Mutating a nanobody against a single-stranded DNA-binding protein

The target is single-stranded DNA-binding protein from Brevibacteriaceae: MSLPVLDITGNLTNNPDLRFSPSGTAIANVHIAANDSRRNQSGEWETVRSLFLGATAFNENAETLGNASKGQRVRLIGRLQTEEWEDKQTGEKRSAIKLLVDFVSVYPPRQQGGAPQQHAGVQQGGWGDPNGAEPPF

The starting nanobody, numbered sequentially rather than by an antibody scheme, is: QVQLVESGGGLVQPGGSLRLSCAASGSSFFPLETGWYRQAPGEQRESVASMVDSEYASYADSVKGRFTISRDNAKNTVALQMNSLKPEDTAVYYCHALGFQGDHWLDYWGQGTQVTVSS

All structures and binding outcomes described here are computed predictions, not laboratory measurements.

1. Glu33Thr, in CDR1, scores far below the starting design, our first baseline. Glu33 hydrogen-bonds to the target's Ser21, Ser23 and Thr25, whereas the mutant cannot be placed reliably on the target. Threonine is probably too short to replace a carboxylate among these hydroxyls.

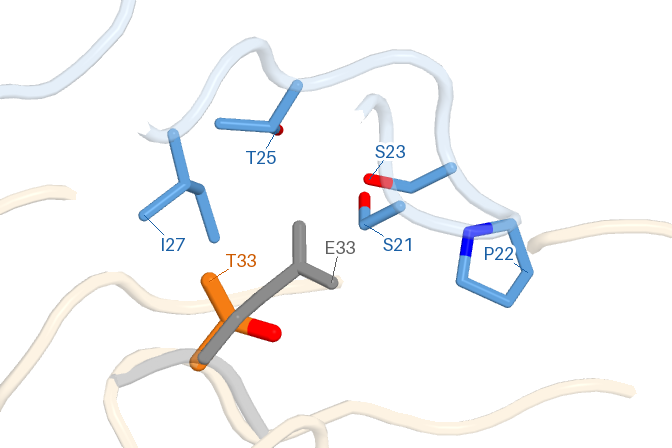
Glu33Thr is overlaid on the baseline pose near target Ser21, Ser23 and Thr25, with the old side chain gray, the new one orange and target residues blue. In every panel, a dashed line is a polar contact in that particular model; the text goes by what most predictions agree on, which may be fewer bonds.

2. Leu32Met, also in CDR1, ranks worse than the baseline. Either side chain rests against target Ile27, Thr56 and Phe58, although the binder's Asp53 now loses touch with Phe58. Branched leucine may fit this largely nonpolar patch more snugly than flexible methionine.

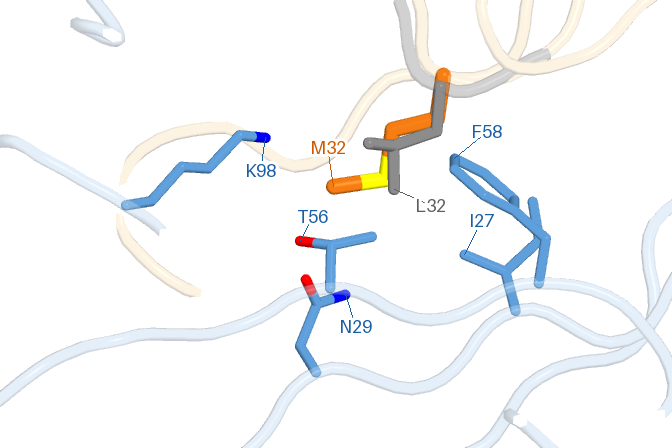
Leu32Met is shown with target Ile27, Thr56 and Phe58.

3. Tyr56Gly, in CDR2, scores above the baseline and is carried forward. Tyrosine only grazes target Arg79 and glycine has no lasting contact, so the benefit seems indirect, perhaps from a freer loop. Binder Glu55 now meets target Phe58, while Gln101 and Asp103 hydrogen-bond to the target's Glu84 backbone and His31, respectively. In exchange, binder Phe30 leaves Glu84, and Asp53 gives up Phe58 and its salt bridge to Arg79.

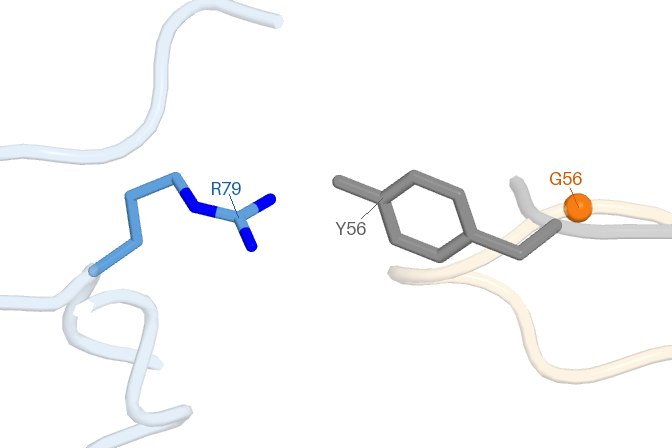
Tyr56Gly is shown beside target Arg79.

4. Ser28Leu, in CDR1, ranks about level with the baseline and is not kept. Leucine lies against target Glu84, which serine hardly reaches, but a nonpolar contact with an acidic residue apparently adds little.

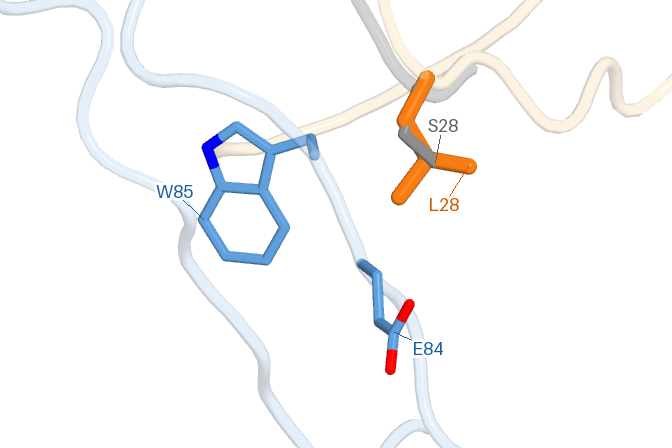
Ser28Leu appears with target Glu84 and Trp85.

5. With Phe100Trp, in CDR3, the mutant scores below the baseline. The larger ring keeps target Asn29 and also reaches Asp17. However, binder Gln101 loses target Glu83 and Glu84, and Asp103 loses its bond to target His31, suggesting that the extra bulk unsettles the loop.

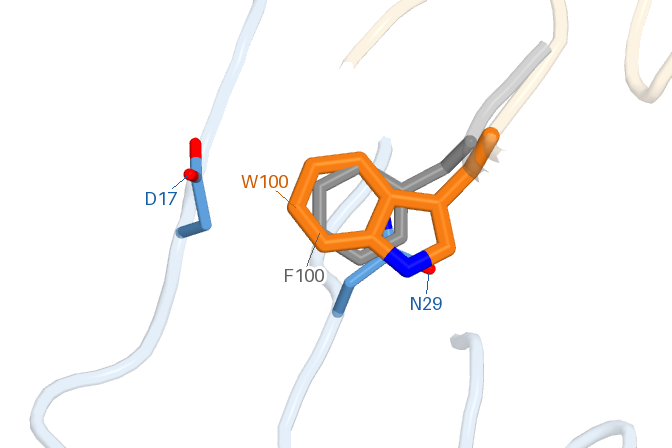
Phe100Trp is drawn with target Asp17 and Asn29.

6. Gln101His, in CDR3, leaves the ranking essentially unchanged, so glutamine stays. Both residues lean on target Glu83 and Trp85, but histidine hydrogen-bonds to Glu83 instead of the Glu84 backbone. This looks like an even trade, despite added contacts from binder Ser28 to target Glu84 and binder Phe100 to target Asp17.

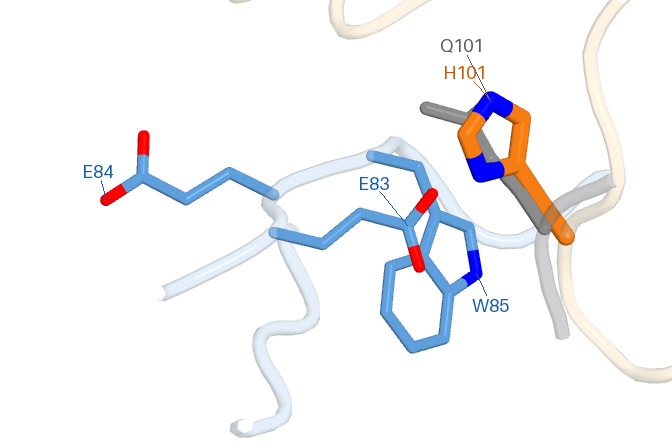
Gln101His is shown with target Glu83, Glu84 and Trp85.

7. Ser28Leu, Phe100Tyr and Gln101Arg together rank better, and all three enter the baseline. Leu28 touches target Glu84. Tyr100 keeps the ring's contact with target Asn29 and adds packing and a hydrogen bond to Asp17. Arg101 stays against target Trp85, exchanging the Glu84 backbone bond for a salt bridge with Glu83. Since Ser28Leu alone is neutral, the CDR3 pair plausibly helps by complementing these acidic residues, though neither mutation is tested alone.

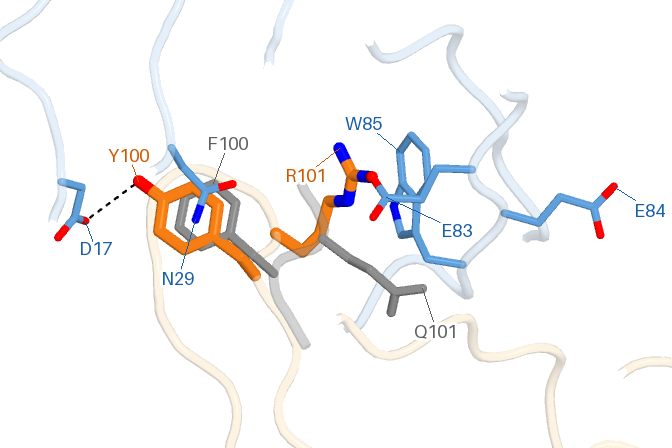
Phe100Tyr and Gln101Arg appear with target Asp17, Asn29, Glu83 and Trp85.

8. Leu28Ile scores on a par with the baseline, which keeps leucine. Isoleucine drops the contact with target Glu84 and finds no stable replacement, another sign that this contact is worth little.

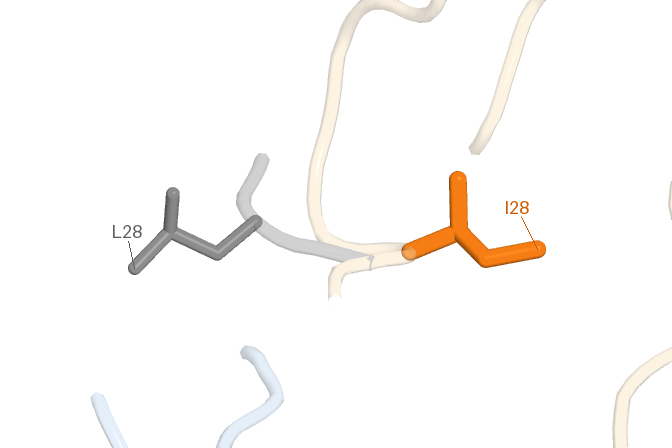
Leu28Ile is shown with the old binder overlaid on the new pose and no target residue near enough to draw.

9. Ser27Thr, in CDR1, ranks better and becomes the new baseline. Threonine still sits against target Glu86 but lacks serine's hydrogen bond to it. Its neighbor Leu28 now contacts target Trp85 and uses its backbone to hydrogen-bond with Glu86, including to that residue's backbone. Threonine's branching may favor an extended shape that pairs with this target strand.

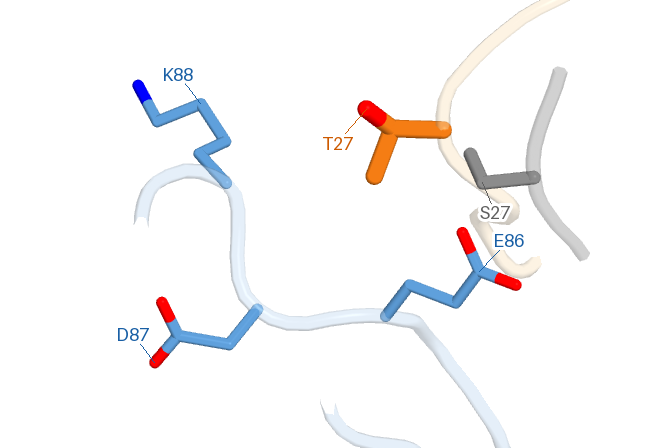
Ser27Thr is shown near target Glu86, Asp87 and Lys88, with the old binder overlaid on the new pose.

10. Arg101Tyr scores below the baseline. Tyrosine covers target Glu83 and Trp85 but cannot form arginine's salt bridge, and binder Leu28 loses Trp85 and its bonds to target Glu86. The positive charge seems useful here, perhaps partly by steadying CDR1.

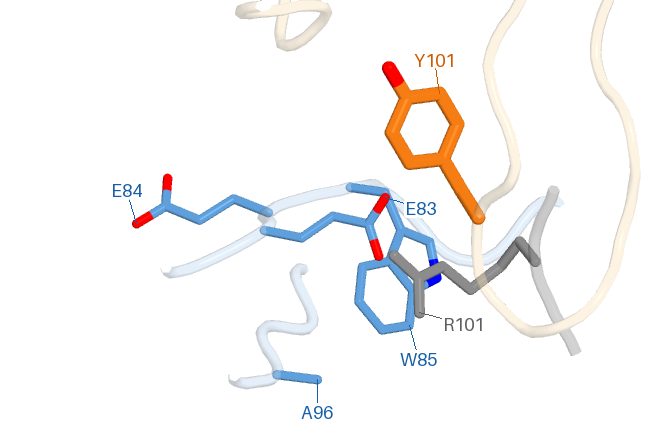
Arg101Tyr is drawn with target Glu83, Glu84 and Trp85.

11. Ser50Glu, in CDR2, ranks far worse. Serine only brushes target Ser23, while glutamate hydrogen-bonds to Ser21, Ser23 and Thr25. These are already the partners of binder Glu33, so two negative charges probably crowd one site. Binder Leu28 also loses its hold on target Glu86: new hydrogen bonds in one place can cost others elsewhere.

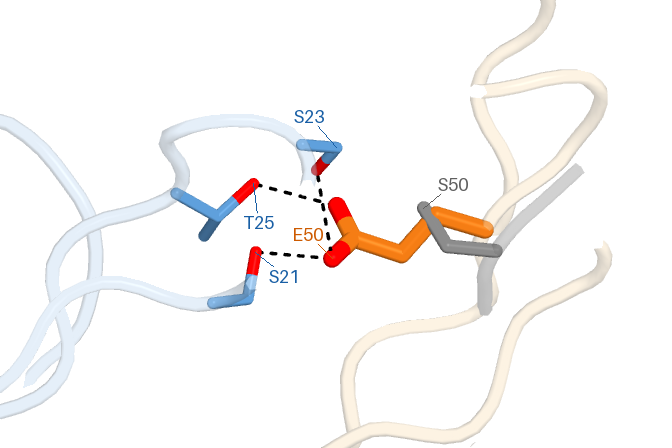
Ser50Glu appears with target Ser21, Ser23 and Thr25.

12. Combining Leu28Arg, Phe30Tyr and Tyr100Arg gives a mutant that scores far below the baseline. In CDR1, Arg28 loses leucine's contacts with target Trp85 and Glu86, and residue 30 moves from target Gln81 and Glu83 to Glu84. Arg100 abandons target Asp17, hydrogen-bonds to Asn29 and Thr56, and takes over the Glu83 salt bridge from binder Arg101. It also lies near target Lys98, which may repel it. Any of these changes could contribute.

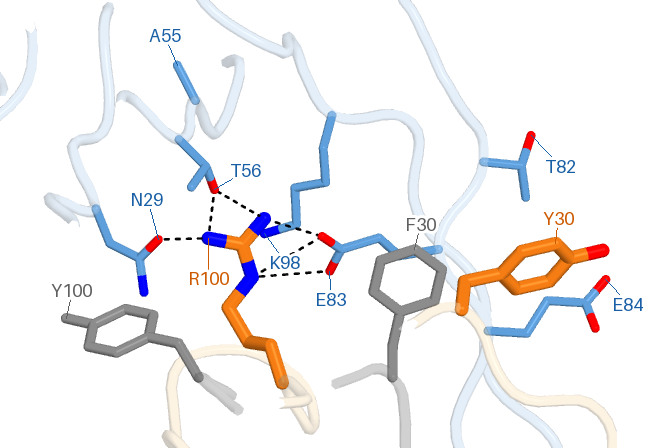
Tyr100Arg and Phe30Tyr are shown with target Asn29, Thr56, Glu83, Glu84 and Lys98.

13. Leu32Lys, Tyr100Gln and Asp103Thr jointly rank far worse. Lys32 keeps target Phe58 but trades Ile27 and Thr56 for a salt bridge with Glu83. Gln100 leaves target Asp17 and Asn29 for Trp85 and Glu86, and Thr103, in CDR3, lacks the bond to target His31. The binder shifts, shedding contacts at Thr27 and Leu28. A charge on the nonpolar patch is one possible cause.

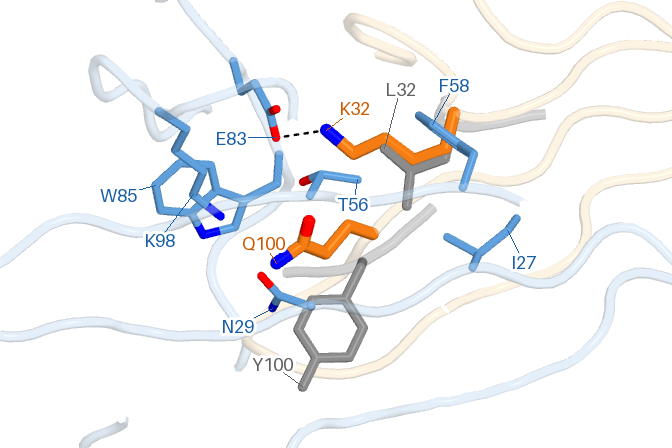
Leu32Lys and Tyr100Gln appear with target Ile27, Phe58, Glu83 and Trp85.

14. The mutant carrying Thr27Ser, Trp105Tyr and Leu106Val scores far below the baseline. Ser27 regains its hydrogen bond to target Glu86, while binder Leu28 loses the contacts that came with threonine. In CDR3, Tyr105 stays against target Asp17 and Arg19, but replaces tryptophan's packing on Ile27 with hydrogen bonds to that residue's backbone and Asn29. Neither residue at 106 has a steady partner. Both the reversion and the smaller ring may matter.

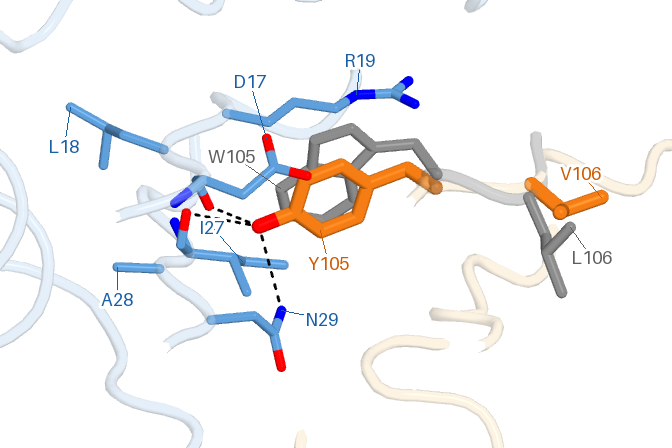
Trp105Tyr and Leu106Val are drawn with target Asp17, Arg19, Ile27 and Asn29.

15. Leu32Met, Glu55Lys and Trp105Glu together rank far worse. No dependable pose emerges, so only the old contacts can guide us. Leu32 and CDR2's Glu55 both touch target Phe58, and Trp105 spans target Asp17, Arg19 and Ile27. Leu32Met is already unfavorable alone, and glutamate at 105 would remove a broad ring while putting negative charge near Asp17.

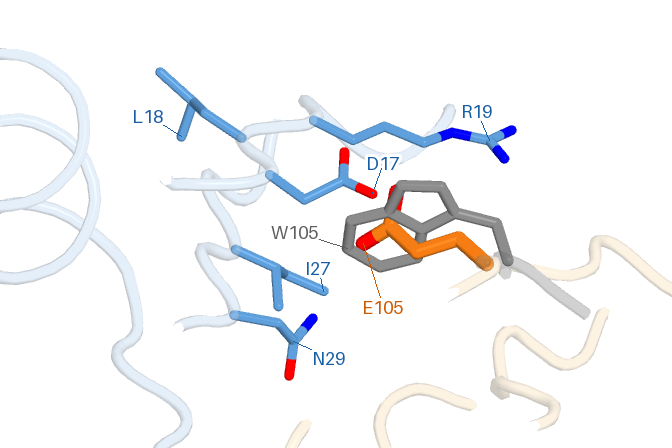
Trp105Glu is overlaid on the baseline pose near target Asp17, Arg19 and Ile27.

16. With Thr27Arg, Leu32Ile and Ser54Asn, the design scores far below the baseline. Arg27 still touches target Glu86, and Ile32 keeps leucine's partners. In CDR2, Asn54 loses serine's faint contacts with target Phe58, Arg79 and Leu100, while binder Asp53 picks up Leu100. These modest changes explain little, so the separation of binder Leu28 from Glu86 is the likelier clue.

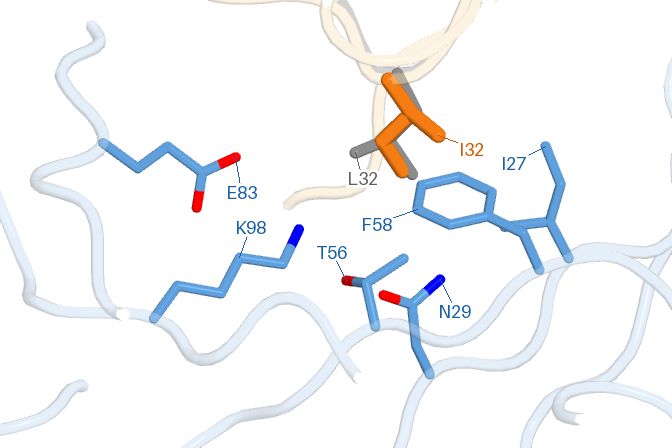
Leu32Ile is shown with target Ile27, Thr56 and Phe58.

17. Leu28Arg, Trp105Asn and Asp107Gln rank far worse as a set. The mutant's position on the target is uncertain. In the baseline, Leu28 holds target Trp85 and Glu86, Trp105 covers target Asp17, Arg19 and Ile27, and CDR3's Asp107 forms a salt bridge with Arg19. Disturbing all three probably removes too much support.

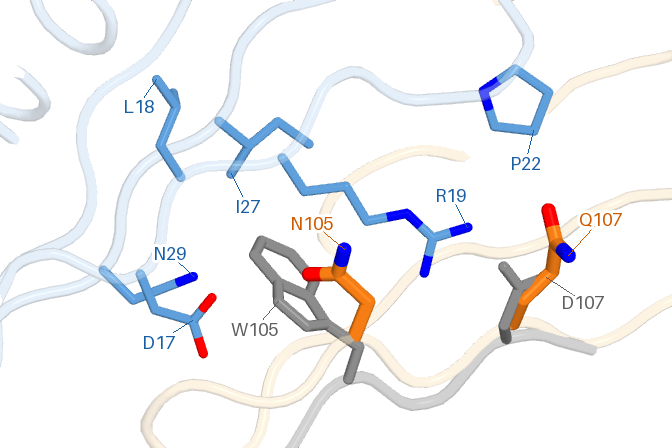
Trp105Asn and Asp107Gln are overlaid on the baseline pose near target Asp17, Arg19 and Ile27.

18. Ser50Lys scores below the baseline. Reaching further than serine, lysine hydrogen-bonds to target Ser23 and Thr25, but binder Leu28 loses target Trp85 and part of its grip on Glu86. Long residues of either charge fare worse at 50, which suggests that space is limited.

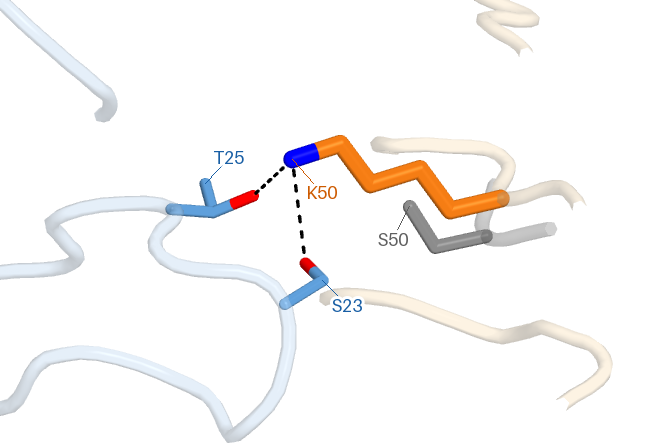
Ser50Lys appears with target Ser23 and Thr25.

The best design is mutant 9, which carries Ser27Thr, Ser28Leu, Tyr56Gly, Phe100Tyr and Gln101Arg. It ranks far better than the start, and its interface is predicted with confidence.

Its sequence is: QVQLVESGGGLVQPGGSLRLSCAASGTLFFPLETGWYRQAPGEQRESVASMVDSEGASYADSVKGRFTISRDNAKNTVALQMNSLKPEDTAVYYCHALGYRGDHWLDYWGQGTQVTVSS

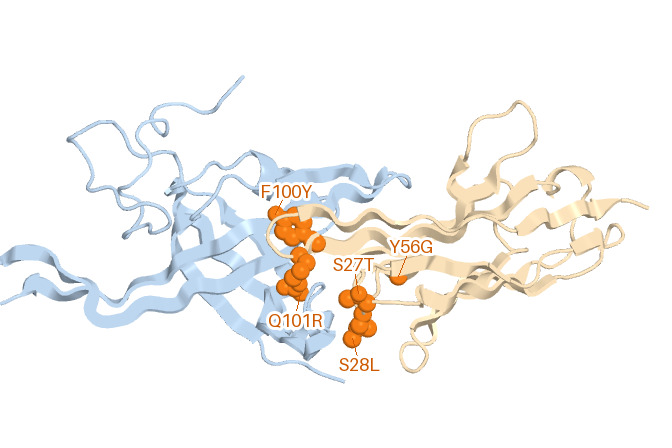
The final complex has the target in pale blue, the binder in pale orange and side chains that differ from the start as orange spheres.

Against this target, the predictions favor a CDR1 with glutamate at 33 for the hydroxyls of target Ser21, Ser23 and Thr25, and leucine at 32 for the target's Ile27, Thr56 and Phe58. They also favor threonine at 27, alongside a Leu28 backbone paired with target Glu86, a pairing that many lower-ranked mutants lose.

In CDR3, the preferred combination is tyrosine at 100 for target Asp17 and Asn29, arginine at 101 for target Glu83 and Trp85, and tryptophan at 105 across target Asp17, Arg19 and Ile27. Aspartates at 103 and 107 serve target His31 and Arg19. Much of this evidence comes from combined mutations. Binder Tyr37, His96 and Trp109 surround target Pro22 with rings, but remain untested.

In CDR2, the predictions favor small residues at 50 and 56. They disfavor long charged side chains at 50, a shortened one at 33, tryptophan at 100, and new contacts gained at the expense of the backbone pairing with target Glu86.